# Substitutions in a minibinder against a Rhodococcus TetR family regulator

Two helices and the loop between them form most of the surface this binder covers on its target, a TetR family transcriptional regulator from Rhodococcus. The helices present a patch of aliphatic and aromatic side chains bordered by charged ones, while the loop is rich in glycine and alanine.

Target sequence: MTDKRAAVLDAAIEVLGTEGVRALTHRRVDARAGVPAGSTSNYFRTRGALVEGVLDRLLQADRRDLAVLTAGGRAPDRQGLEDLLRDYVLYATGPDAVKTRARLALFVESTTVPALRASVGARRGELRDWGAGILAALGADDPEAAARIVVDYLDGVILHRLTSADGEDDGQTDPQVGIGRVLDAVLPRTPVM

Starting binder, 85 residues: DDDDEELSEDEQDEFEHDIPRARTLLDRAKRRGFDSLSADDQSMLRSLYFRLAYYVRRYNVDDPDEVEELLDDIVDELERERRRR

Predicted starting complex, target first:
């Protein structure tokens, strides 16, 4: 990817994540990137091509975070998983909020744009597979179903955090309790002593 | 930037403690491989990555470029470890 092509896509992510999917046009991206009019269309002839390029760019950025989440073969214990998911949610809805809004916008777009479904589906499949492996190690009876429940919950809590304070966490909504309850719902109970 | 807030005293203490802890775990991973760390240490390093990223990218902190370099080093080591398999 050329430096100019990457700069255009990074600007497109900013437009998408701060102004919404309606604002994602070649003209708005050119203006955001500070490049001459027509520059974005030189790389992405259609809006569909631009959207696909943005998705690919977001998936590249997500690969580094995914590597952190999934590195190594040793599953965290129950508390370690809870802490990791909390720290990830706070990061994603705080300083990374613009990219997270862009990801959510494209997730919704994929419901009506078949070209996006394979890439979005593959990304979500990787997360579920990683989650299933950890939940199996922690004793979940149906790890794949458990992973789907946890990932769906995380999508929901992320969405709600992004909509409640214009992408800024005010410190009043700690996701740890909800994450803990979902993990308790899908993992074996510890006997009450 | 409207997100350039100062850390609270408790947050500053956590941030300052997190940096050397992350550095120590990273140095051990570089020497012996990430898989040589205990499960608790692996989980801690992953959590510290996101927690340090949260602090350095949201607040005015001391030596932000040094912290960003630490974050890049963590990801690079974890990506390298995946390839060793």

At the start, the binder's second helix lay across the patch, with its Phe50 among target residues including Val68, Leu69, Leu84 and Tyr91. Its third helix ran past target Arg64 and Ala71. All structures and binding outcomes here were computed, not measured. Each trial altered the best design so far, called the parent.

## Trial 1: p.Gln42Arg

After p.Gln42Arg, the binder showed a loss in predicted affinity relative to the parent. Binder Gln42, in the second helix, had rested against target Arg74. Arginine put a second positive charge beside that residue, so repulsion is a likely explanation. Neighbouring binder Ala39 also lost touch with Arg74.

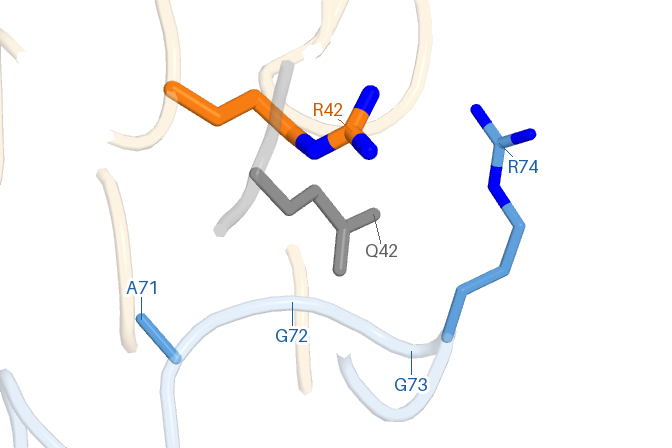
Close-up of p.Gln42Arg, with the old side chain gray, the new one orange and target residues Ala71 to Arg74 blue. The close-ups each come from a single predicted structure, whose polar contacts are dashed; the discussion ignores those that don't recur across predictions.

## Trial 2: p.Leu78Lys

With p.Leu78Lys, modelled binding came out far weaker than for the parent. Leu78, in the binder's third helix, had covered target Val68 and Ala71, whereas the lysine variant could not be placed reliably on the target. These nonpolar partners probably offered nothing to repay the cost of drawing a charge out of water.

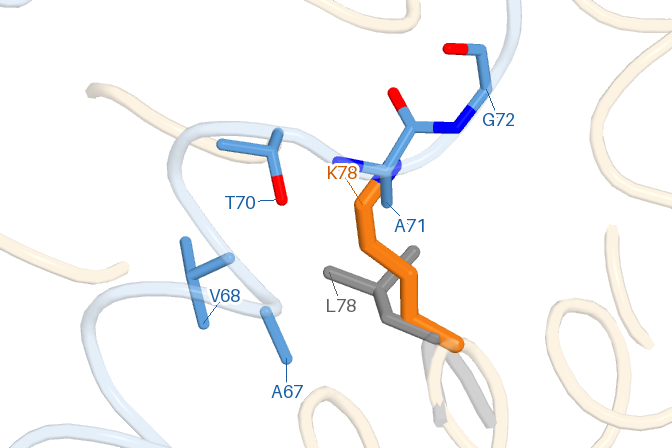
The p.Leu78Lys variant laid onto the parent's pose, near target Val68 and Ala71.

## Trial 3: p.Leu78Ile and p.Arg82Lys

For this binder, p.Leu78Ile with p.Arg82Lys was predicted to help binding greatly. Ile78 kept the nonpolar contacts with target Val68 and Ala71. One turn along, binder Arg82 had touched target Ala67 and hydrogen-bonded to Thr70, but Lys82 found no lasting partner. Binder Arg85 newly reached target Gly72.

Isoleucine may have fitted better, but the contacts do not explain so large a gain, and neither substitution can be credited alone. Both were carried forward.

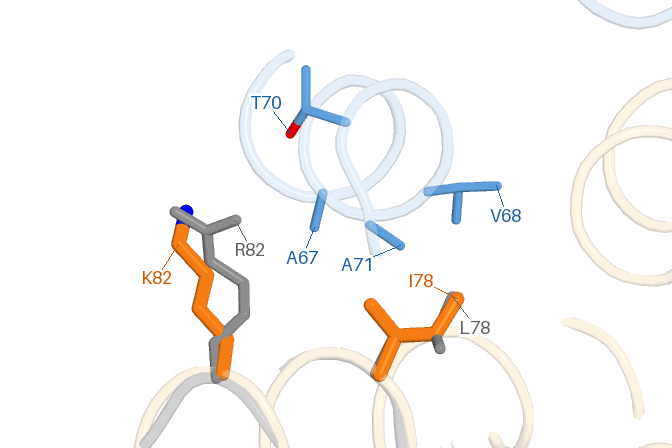
The p.Leu78Ile and p.Arg82Lys substitutions beside target Ala67, Val68, Thr70 and Ala71.

## Trial 4: p.Asp72Thr

As a result of p.Asp72Thr, much predicted affinity was lost. Asp72, in the binder's third helix, had formed a salt bridge with target Arg64, which threonine only grazed. A neutral hydroxyl was apparently a poor replacement for a carboxylate facing this positive charge.

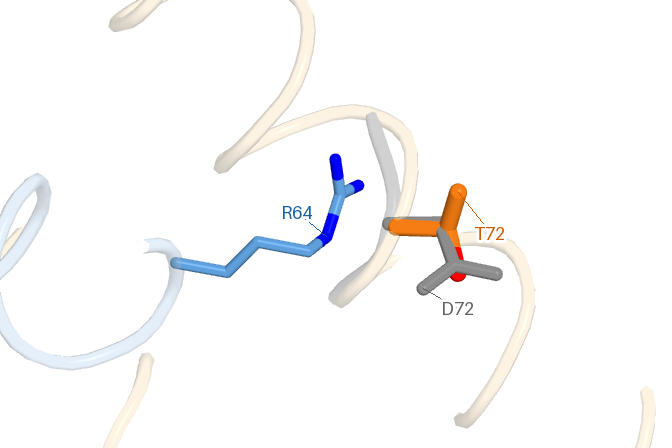
The p.Asp72Thr substitution opposite target Arg64.

## Trial 5: p.Ser47His

The computed effect of p.Ser47His on binding was a large reduction. Ser47, in the binder's second helix, had hydrogen-bonded to target Asp87. Histidine kept that bond and added contact with target Asp83, so the contacts alone do not account for the drop. The ring may have been too bulky for this spot.

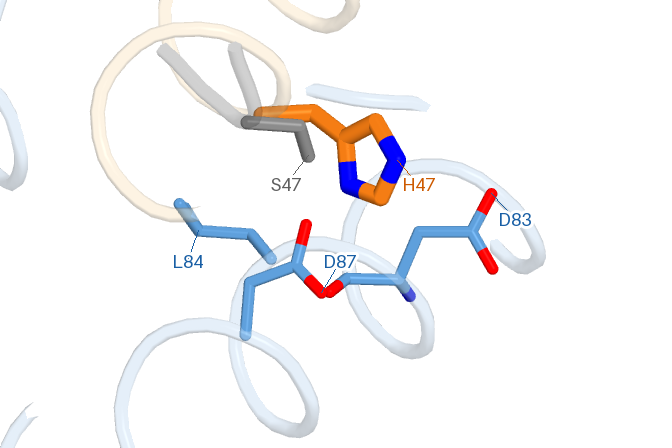
The p.Ser47His substitution with target Asp83, Leu84 and Asp87.

## Trial 6: p.Tyr49Lys

For the p.Tyr49Lys variant, the predicted strength of binding shrank sharply. In the parent's second helix, Tyr49 hydrogen-bonded to target Asp65 and leaned on Val68. With lysine, no dependable bound arrangement emerged. Although lysine could in principle pair with aspartate, it presumably could not replace the ring's broad nonpolar face.

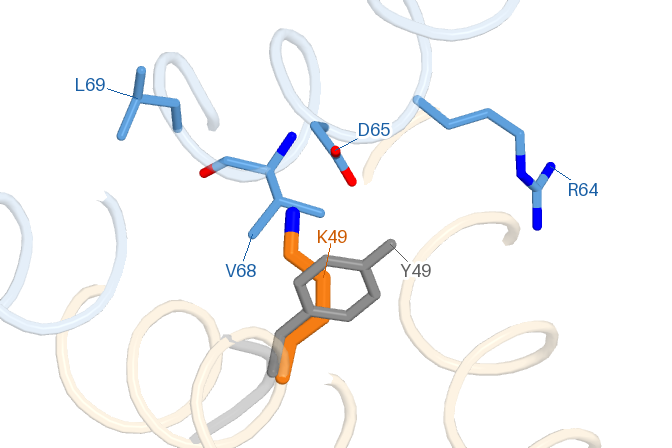
The p.Tyr49Lys variant superimposed on the parent's pose, near target Asp65 and Val68.

## Trial 7: p.Arg46Ala and p.Val75Ala

After p.Arg46Ala and p.Val75Ala together, the binder showed a large loss in computed affinity. Arg46, in its second helix, had lain against target Val68 and Ala71 and hydrogen-bonded to the Ala71 backbone. Val75, in its third, had touched target Arg64. Trimming both to methyl groups left the binder's placement uncertain, and this trial alone could not apportion the loss.

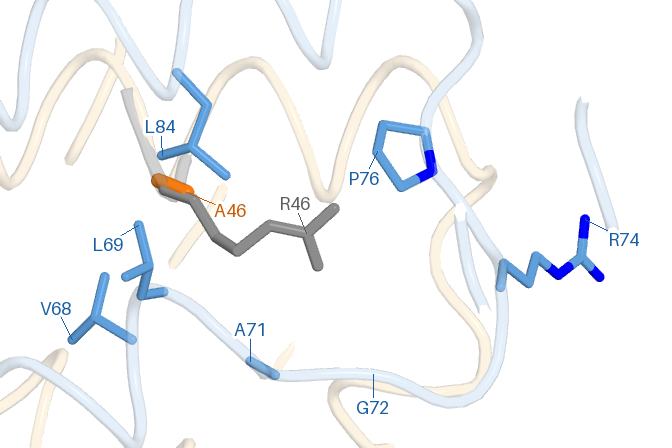
The p.Arg46Ala substitution, with the variant laid onto the parent's pose, near target Val68, Leu69, Ala71 and Leu84.

## Trial 8: p.Asp40Asn

With p.Asp40Asn, predicted binding came out stronger than for the parent. Asp40, early in the binder's second helix, had sat close to another negative charge, target Asp77. Asparagine, similar in size but neutral, made only glancing contact there. Relief of repulsion probably explains the gain, which came even though binder Ser47 lost its hydrogen bond to target Asp87. The substitution was kept.

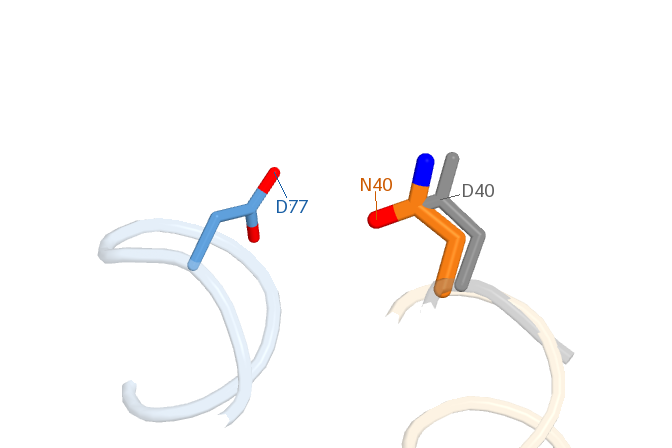
The p.Asp40Asn substitution beside target Asp77.

## Trial 9: p.Ser47Leu

For this binder, p.Ser47Leu severely hindered modelled binding. In the current parent, Ser47 hydrogen-bonded to the backbone of target Leu84. Leucine gave up that bond and met target Asp83 instead. Binder Ser43 also lost its hydrogen bond to target Gly80, and binder Glu79 its salt bridge to target Arg64. Taken with the histidine result, this suggests that position 47 had little room for a larger side chain.

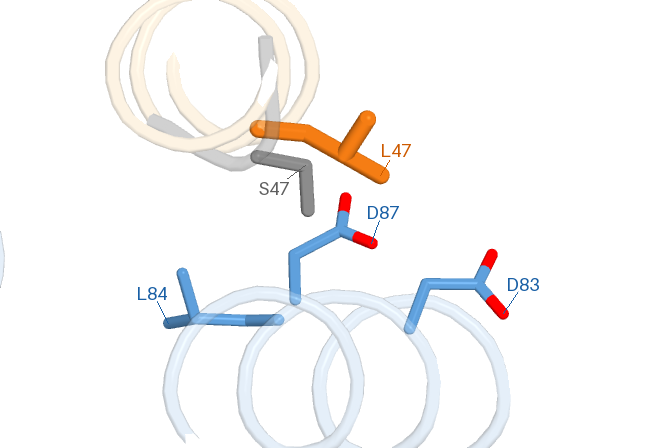
The p.Ser47Leu substitution facing target Asp83, Leu84 and Asp87.

## Trial 10: p.Val75Ala

As a result of p.Val75Ala alone, predicted affinity fell steeply. Binder Val75 had nestled against target Arg64 and Val68, and the alanine variant had no trustworthy position on the target. Valine's two methyl branches likely supplied important packing. This substitution could therefore have been enough to cause the loss in trial 7.

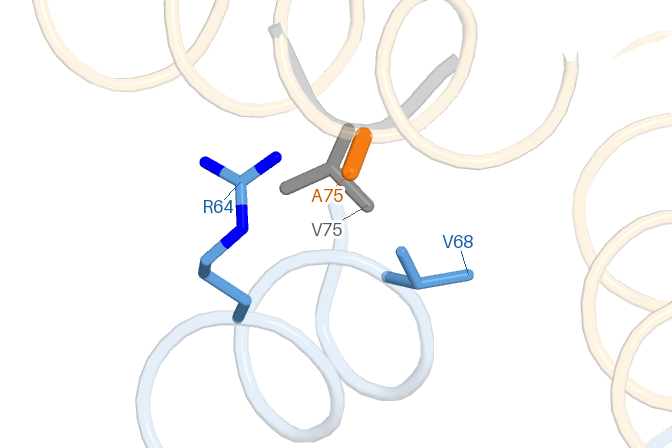
The p.Val75Ala variant overlaid on the parent's pose, with target Arg64 and Val68.

## Trial 11: p.Ser43Val

Judged against the parent, the predicted effect of p.Ser43Val on binding was an improvement. Ser43, in the binder's second helix, had hydrogen-bonded to the backbone of target Gly80. Valine traded that bond for close contact with target Pro76, Gly80 and Leu84. Filling this largely nonpolar nook was apparently worth more than the polar link, and the variant became the parent.

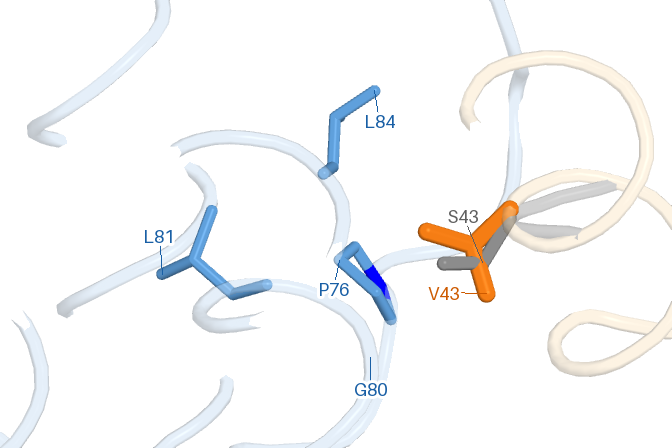
The p.Ser43Val substitution among target Pro76, Gly80, Leu81 and Leu84.

## Trial 12: p.Tyr54Phe

For the p.Tyr54Phe variant, the computed strength of binding persisted at about the parent's level. In the binder's second helix, both rings lay against target Leu90 and Pro95, suggesting that tyrosine's hydroxyl added little. The parent kept Tyr54.

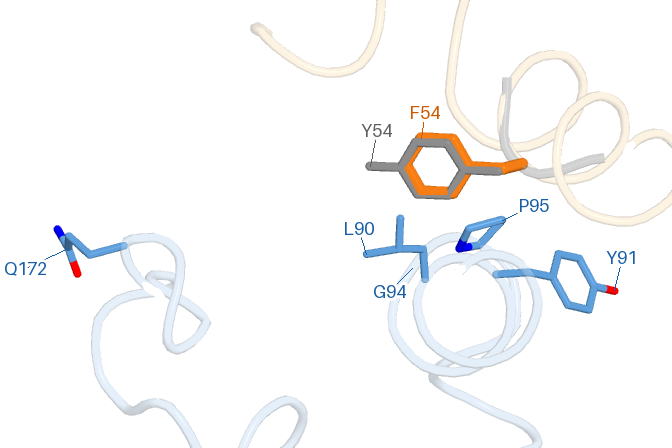
The p.Tyr54Phe substitution near target Leu90, Tyr91 and Pro95.

## Trial 13: p.Arg46Ala

After p.Arg46Ala alone, the binder showed rough parity with the parent in predicted affinity. Binder Arg46 had hydrogen-bonded to the backbones of target Val68, Leu69 and Ala71 and reached Leu84, while alanine touched only Val68.

New contacts may have compensated, including a hydrogen bond from binder Asn40 to the backbone of target Asp77. Alternatively, arginine's bonds may only just have repaid the cost of burying its charge. Arg46 stayed, but the result pointed further toward p.Val75Ala as the problem in trial 7.

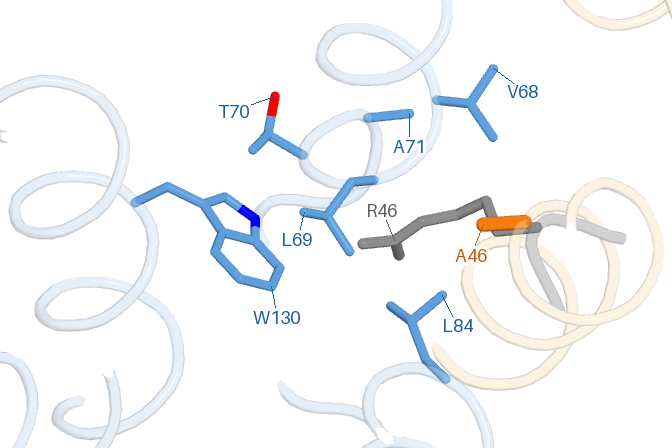
The p.Arg46Ala substitution with target Val68, Leu69, Ala71 and Leu84.

## Trial 14: p.Arg51Lys

With p.Arg51Lys, modelled binding came out about equal to the parent's. Arg51, in the binder's second helix, had formed a salt bridge with target Asp87, and lysine kept the contact without the bridge. Either that bridge mattered little or a new one, from binder Glu79 to target Arg63, offset it. The substitution was not kept.

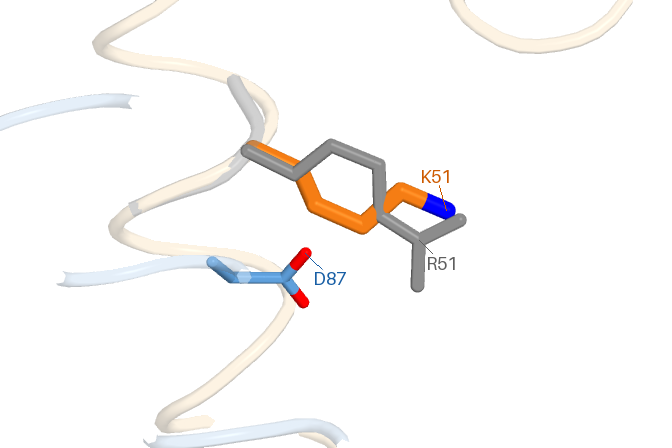
The p.Arg51Lys substitution opposite target Asp87.

## Trial 15: p.Val75Ala and p.Ile78Ala

Together, p.Val75Ala and p.Ile78Ala were predicted to hinder binding. Binder position 75 kept target Arg64 but lost Val68, while position 78 kept target Val68 and exchanged Ala71 for Ala67. Binder Phe50 also lost Val68, although binder Ile74 gained it.

Thinner nonpolar cover is a plausible cause. The contacts do not explain why this drop was milder than for p.Val75Ala alone, and the two trials had different parents.

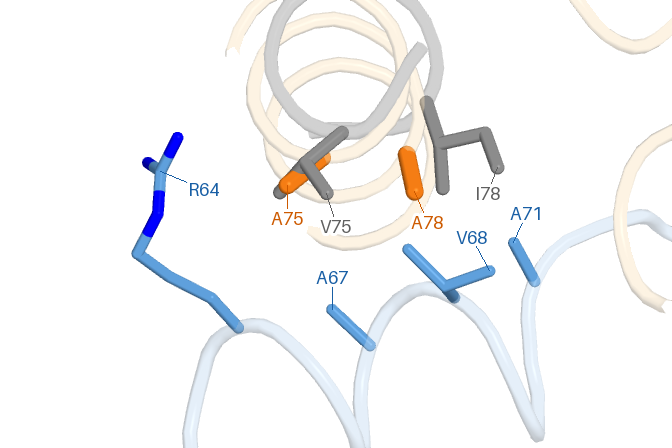
The p.Val75Ala and p.Ile78Ala substitutions along target Arg64, Ala67, Val68 and Ala71.

## Trial 16: p.Leu37Asp

As a result of p.Leu37Asp, computed affinity was lost. Leu37, in a binder loop, had hydrogen-bonded through its backbone to target Arg74. Despite its opposite charge, aspartate scarcely met Arg74, and binder Gln42 lost contact with that residue too. The substitution may have shifted the loop that positioned the backbone bond.

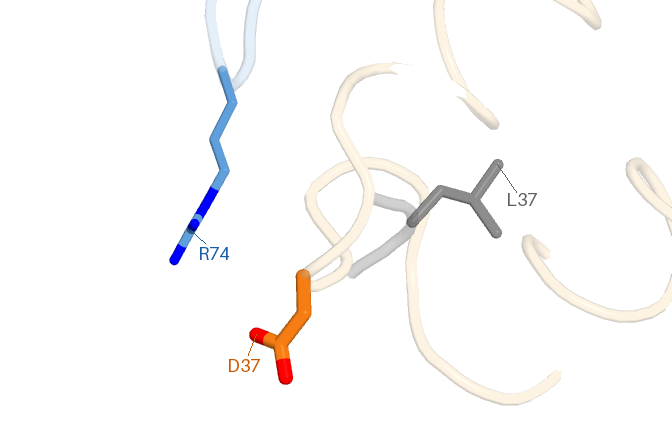
The p.Leu37Asp substitution near target Arg74, with the parent laid onto the variant's pose.

## Trial 17: p.Val43Arg

For the p.Val43Arg variant, the predicted strength of binding shrank greatly. The binder's new arginine still touched target Gly80 and gained a salt bridge to Asp83, but gave up valine's contacts with Pro76 and Leu84. Binder Arg51 also lost its bridge to target Asp87. As with serine, a polar interaction here seemed worth less than a compact nonpolar fit.

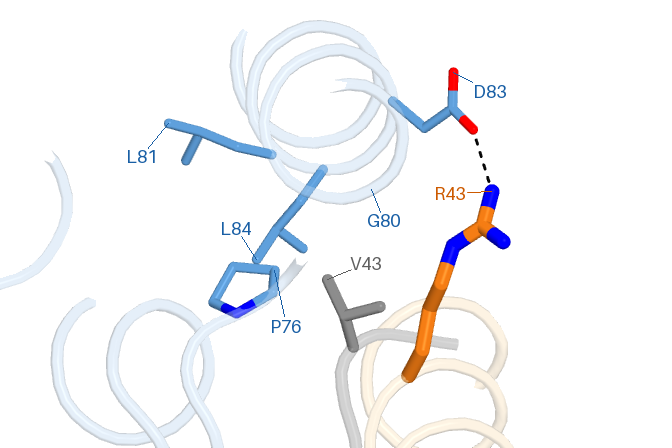
The p.Val43Arg substitution among target Pro76, Gly80, Asp83 and Leu84.

## The resulting design

The best design came from trial 11 and carried p.Asp40Asn, p.Ser43Val, p.Leu78Ile and p.Arg82Lys. It was predicted to bind far better than the starting binder, with a confidently modelled interface.

Final sequence: DDDDEELSEDEQDEFEHDIPRARTLLDRAKRRGFDSLSANDQVMLRSLYFRLAYYVRRYNVDDPDEVEELLDDIVDEIEREKRRR

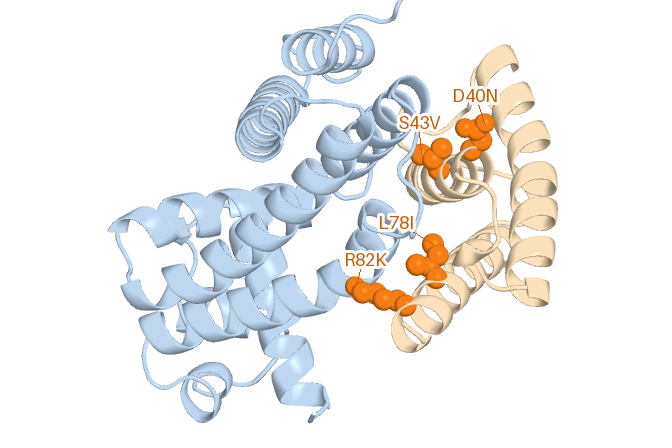
The whole final complex, with the target pale blue, the binder pale orange and side chains that differ from the start as orange spheres.

## What this target wants from a binder

The predictions favor branched nonpolar side chains on the binder at Val43, against target Pro76, Gly80 and Leu84, and at Val75 and Ile78, around target Val68. They also favor an acid at binder position 72 facing target Arg64, tyrosine at 49 spanning target Asp65 and Val68, a small serine at 47 and a neutral residue at 40. Binder Phe50 sat at the heart of the interface, though it was never varied.

Binder positions 46, 51 and 54 tolerated alanine, lysine and phenylalanine respectively, so even a well-connected residue could be dispensable. The predictions argue against like charges near target Arg74 and Asp77 and, on the binder, against bulk at 47, alanine at 75, aspartate at 37, and long positive side chains at 43, 49 or 78.